The target was a DNA-binding transcriptional regulator of the ArsR family, from Conexibacter.

Target sequence: MPSEPSDAIDARVVKALSHPTRRRILELLQERELASPVELANELAIPLGTVSYHVRRLDQLGFIELATRTQRRGAIEHHYRARAALDLPRRRRRRATGEGPAAIVREALDEAQGALARGGFDAVEARADARALLLDEEGCAQARALLRSFEQTVERIERRSRRRLARGADGSARDAVALVVLFGRDG

Starting binder sequence: MDYEVYTIRYLGDIYILLAVDEKNNPLDYGLISDKEKVEKYREVFEEAIENGEEYKKPDEGMTFYRFKD

All structures and binding effects described here were predicted by computation, and none was measured.

The L11->N, L18->K variant was expected to bind far more weakly than the starting binder, its parent sequence. Binder L18 had packed against target L17, while L11, in a loop, had only grazed target R83. The variant could not be placed reliably. A charge beside the target's leucine was a plausible cause, although neither edit was tested alone.

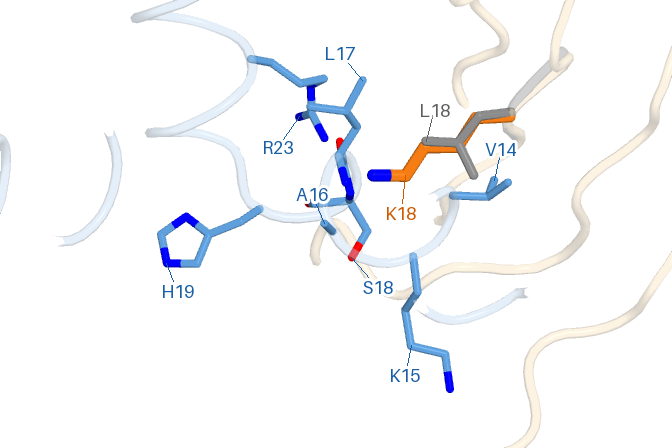
L18->K overlaid on the parent pose near target L17 and S18, with the old side chain gray, the new one orange and target residues blue. Only one of the repeated predictions is pictured each time, with dashes for its possible hydrogen bonds; a bond that most other predictions lack is treated as absent in the text.

According to the prediction, the D2->S, Y6->R variant bound far worse than the parent sequence. In the binder's first strand, D2 had formed a salt bridge with target R163, and Y6 had rested against target R23, L86 and P89. No dependable pose emerged. Removing an acid and adding an arginine probably suited this arginine-rich surface poorly.

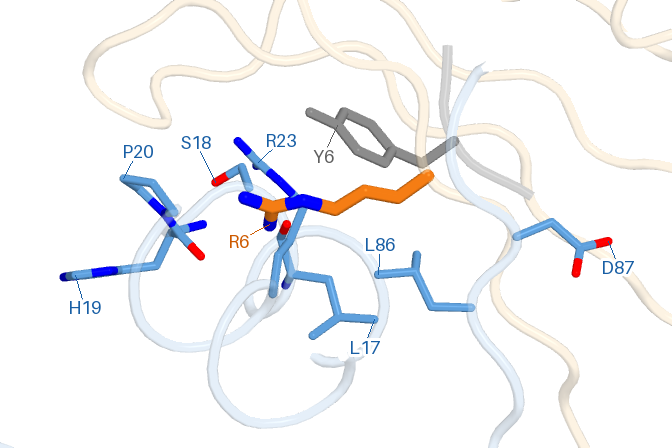
Y6->R overlaid on the parent pose near target R23 and L86.

The computed verdict on D2->N, Y6->I and P26->G was reduced binding. Binder N2 lost the salt bridge, and I6 reached target R23 but no longer L86 or P89. The loop proline had lain against target K15 and S18, whereas glycine only brushed S18. The pose moved, and any of these losses could have contributed.

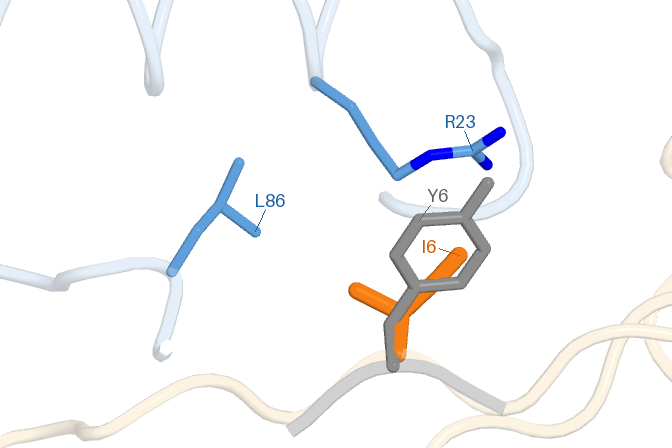
Y6->I near target R23 and L86, with the parent overlaid on the new pose.

Predicted affinity after E4->D and S33->T improved. The shorter acid at binder position 4 stayed against target P89 but changed its salt-bridge partner from R159 to R91. As the pose shifted, binder D2 also paired with target R91, and binder M1 formed a backbone hydrogen bond with target R94. Position 33 made no lasting contact, so better engagement of the first strand was a reasonable, though unproven, explanation. This variant became the parent sequence.

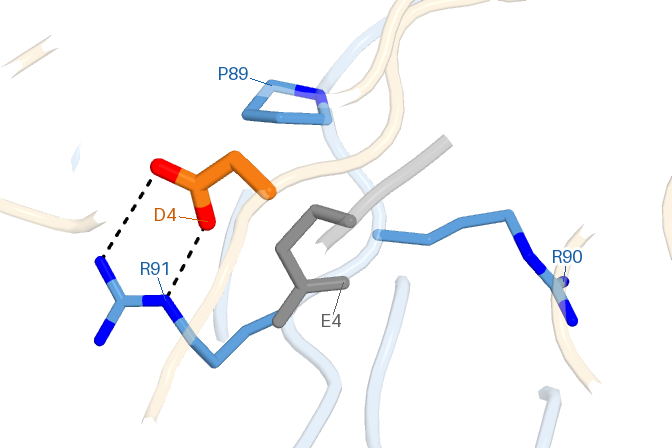
E4->D near target P89 and R91, with the parent overlaid on the new pose.

The R9->K, R42->K variant was expected to show weaker binding than the new parent sequence. Binder K9 kept the backbone hydrogen bond to target A85. In the binder's helix, position 42 exchanged a like-charge approach to target R90 for a salt bridge with D87. That looked favorable, but the pose shifted and the bond between binder M1 and target R94 disappeared, perhaps offsetting the gain.

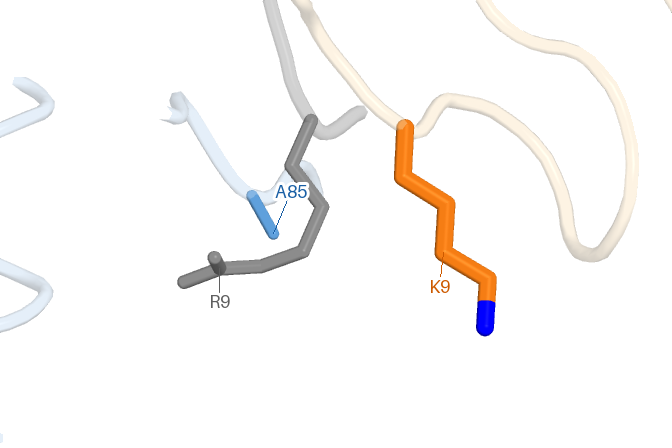
R9->K beside target A85.

In the prediction, the D28->G, R42->K, M62->A variant bound better than the parent sequence. Binder R42 had pressed against target R90, whereas K42 made no steady contact, and positions 28 and 62 had none before or after. Elsewhere, binder I16 gained target F63 and binder Y29 gained target K15, while other packing was lost. Relief of repulsion may have helped, but R42->K had also appeared in the preceding, weaker variant, so the cause remained unclear. All three edits entered the parent sequence.

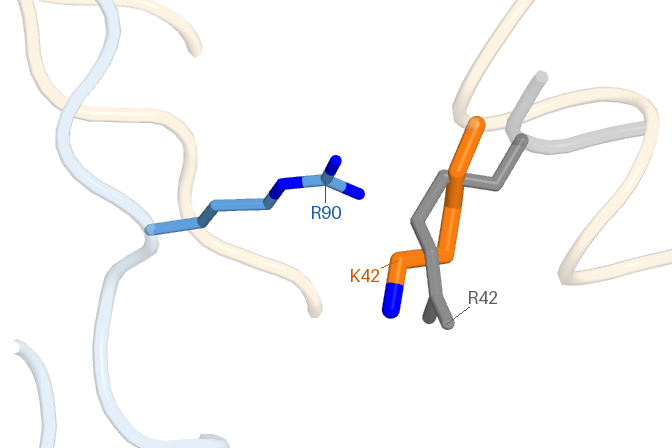
R42->K near target R90.

For R9->K and F67->L, the modelled verdict was essentially unchanged binding. Binder position 9 held target A85 through its backbone, which either side chain allowed. Binder F67 had packed against target K15, and leucine scarcely reached it, suggesting that this contact was dispensable. The parent sequence was retained.

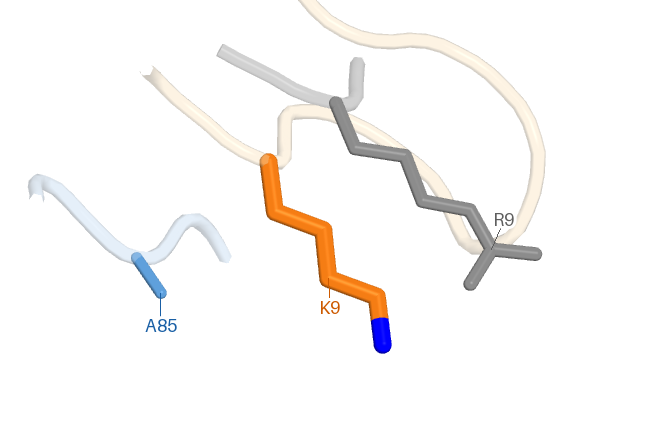
R9->K next to target A85.

Computed affinity after Y6->I, E46->K and K56->Q fell sharply. Binder I6 again kept target R23 but lost L86 and P89. Binder E46 had formed salt bridges with target R90 and R92, whereas K46 lay against the like-charged target R163 in a shifted pose. Position 56 stayed off the interface. Lost aromatic packing and charge reversal were both plausible causes.

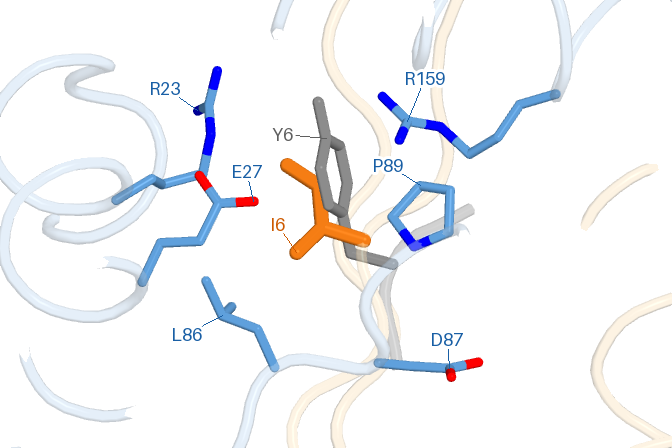
Y6->I among target R23, L86 and P89.

The I8->L, L18->V variant was expected to bind much more weakly than the parent sequence. Binder L8 retained target L17, F63 and L86 and added A84, while the smaller V18 kept target L17 but lost S18. Nearby, binder Y10 lost its packing on target V13 and its hydrogen bond to the L61 backbone. This hydrophobic patch apparently depended on side-chain shape.

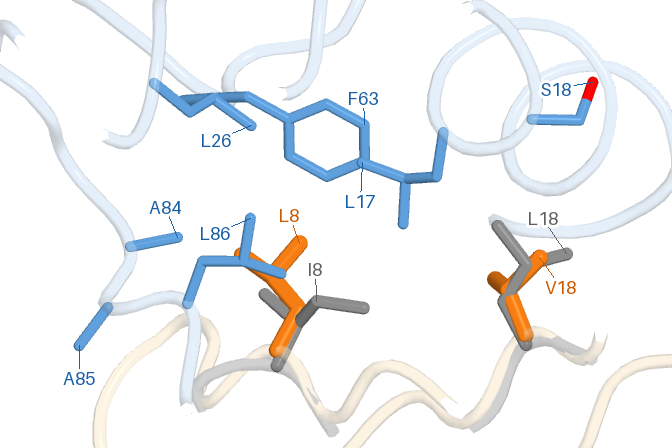
I8->L and L18->V near target L17, F63 and L86, with the parent overlaid on the new pose.

According to the prediction, the L27->G, Y29->N variant bound far worse than the parent sequence. In the binder's third strand, Y29 had covered target V14 and K15, and L27 had just reached target R94. The variant had no reliable pose. Asparagine offered less packing surface, and both new residues may have destabilized the strand.

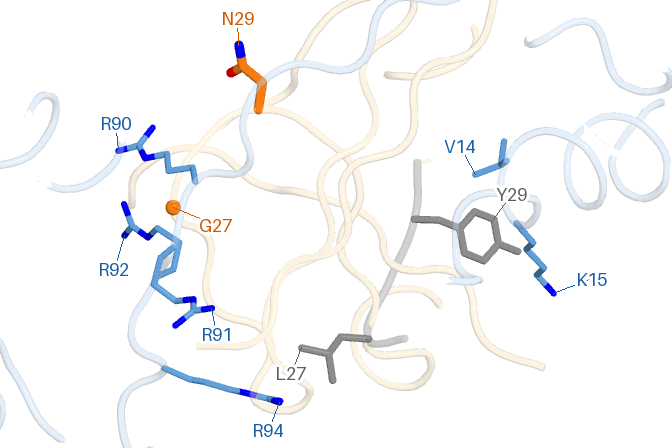
Y29->N and L27->G overlaid on the parent pose near target V14, K15 and R94.

The predicted verdict on D2->E and D4->Y was reduced binding. Binder E2 preserved the salt bridge with target R91. Binder Y4 packed against target P89 and R91 but could not replace the aspartate's charge pairing with R91, which seemed the likeliest loss to matter.

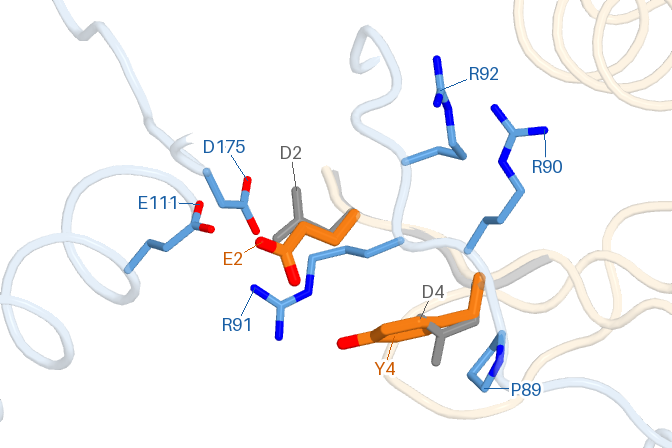
D2->E and D4->Y near target P89 and R91, with the parent overlaid on the new pose.

Modelled affinity after Y29->L and E54->Q was greatly reduced. Binder L29 kept target V14 but traded K15 for D10 and V13, while position 54 remained out of contact. Binder Y10 again lost target V13 and L61, and binder I16 lost target F63. The leucine may have disturbed its neighbors' fit.

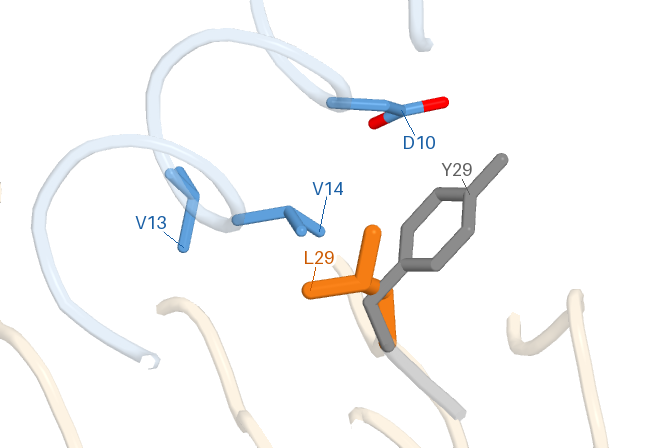
Y29->L near target D10, V13 and V14, with the parent overlaid on the new pose.

The L18->W, K56->Q variant was expected to show far weaker binding than the parent sequence. Tryptophan extended beyond target L17 and S18 to V13 and V14, but binder Y10, I16 and Y29 lost target V13, V14 and K15, respectively. With position 56 still off the interface, crowding by the large ring was a likely explanation.

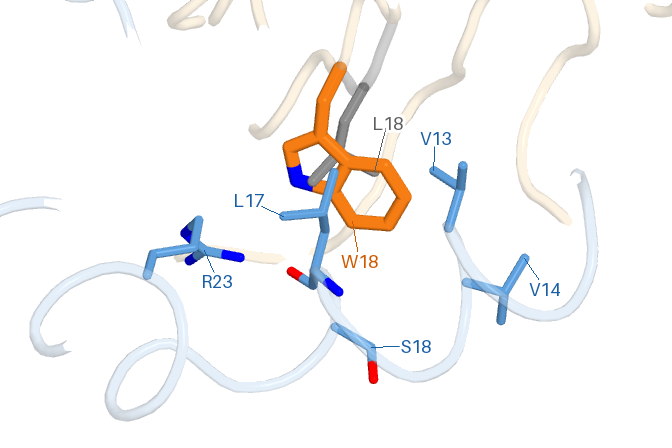
L18->W among target V13, V14, L17 and S18.

By prediction, the Y6->A, E46->K variant bound much worse than the parent sequence. The edits removed the ring that had met target R23, L86 and P89 and reversed the charge facing target R90 and R92. No trustworthy pose remained, and the two effects could not be separated.

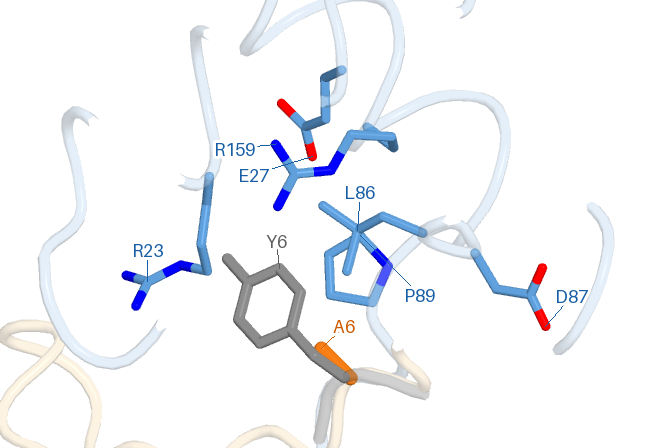
Y6->A overlaid on the parent pose near target R23, L86 and P89.

The computed verdict on Y3->F, E50->Q and K56->R was roughly unchanged binding. Binder F3 kept the backbone bond to target R92 and the packing along R92, R93 and R94, so the tyrosine hydroxyl appeared unnecessary. Binder position 50, previously in glancing contact, gained a hydrogen bond to the target R93 backbone, while position 56 made no stable contact. The edits were not carried forward.

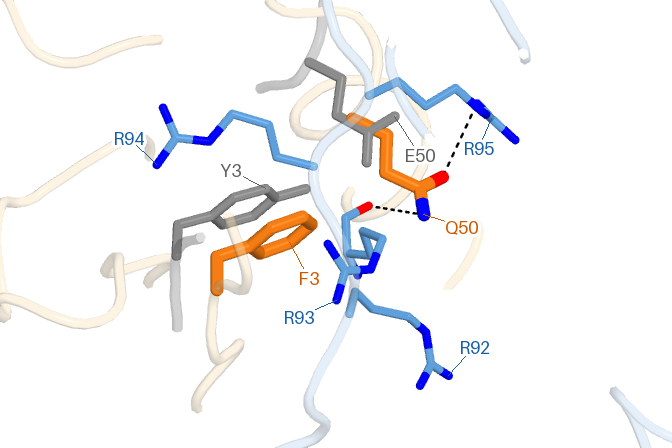
Y3->F and E50->Q near target R92, R93 and R94.

Predicted affinity after Y3->D and Y29->F dropped steeply. The binder lost the ring lying along target R92 to R94, as well as the hydroxyl of the tyrosine facing target V14 and K15, and could not be docked convincingly. Despite the nearby arginines, aspartate, a poor strand former, may have been no substitute for an aromatic residue. A contribution from Y29->F could not be excluded.

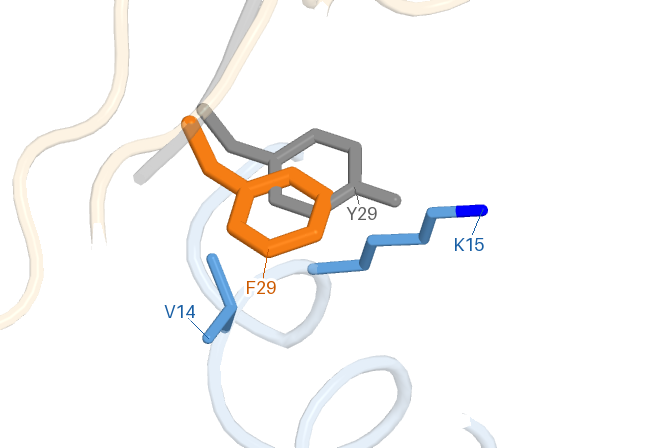
Y29->F overlaid on the parent pose near target V14 and K15.

The D2->L, L11->M, L18->V variant was expected to bind far more weakly than the parent sequence. Binder L2 lost the salt bridge to target R91, M11 lost a faint contact with target R83, and V18 kept target L17 while trading S18 for R23. The pose moved, breaking the backbone bonds from binder M1 and Y3 to target R94 and R92. Losing the acid may have loosened this end of the strand, with poorer fit at position 18 adding to the effect.

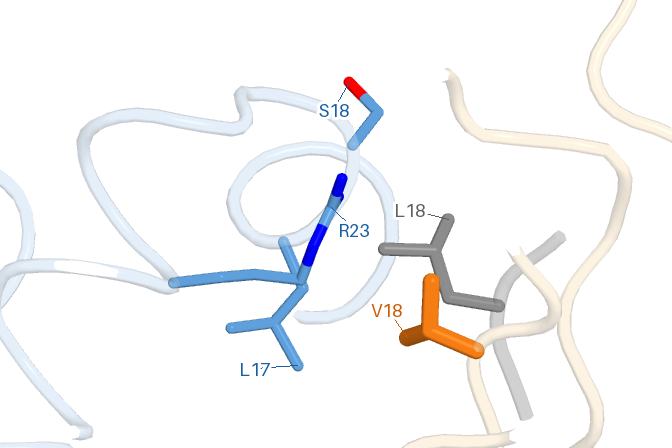
L18->V near target L17, S18 and R23.

The best design overall carried E4->D, D28->G, S33->T, R42->K and M62->A. It was predicted to bind far better than the starting binder, with a confidently modelled interface.

Final sequence: MDYDVYTIRYLGDIYILLAVDEKNNPLGYGLITDKEKVEKYKEVFEEAIENGEEYKKPDEGATFYRFKD

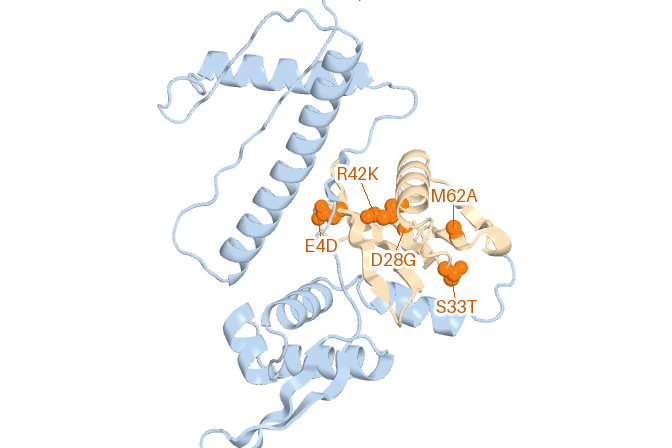
The final complex, with the target pale blue, the binder pale orange and side chains that differ from the start shown as orange spheres.

The predictions favored a binder whose first strand paired with the target backbone, through binder positions 1, 3, 5, 7 and 9 opposite target R94, R92, R90, D87 and A85. They favored acids at binder positions 2 and 4 for target R91, and at 46 for target R90 and R92. An aromatic ring, tyrosine or phenylalanine, suited binder position 3, and tyrosine suited position 6. Around target V13, V14, L17 and F63, the preferred fit came from binder I8, Y10, I16, L18 and Y29, although Y10 and I16 were never edited.

Because edits always came in groups, these preferences remained inferences. The predictions disfavored variants that removed those acids or rings, placed positive charge at binder positions 6, 18 or 46, made position 18 smaller or larger, or replaced Y29.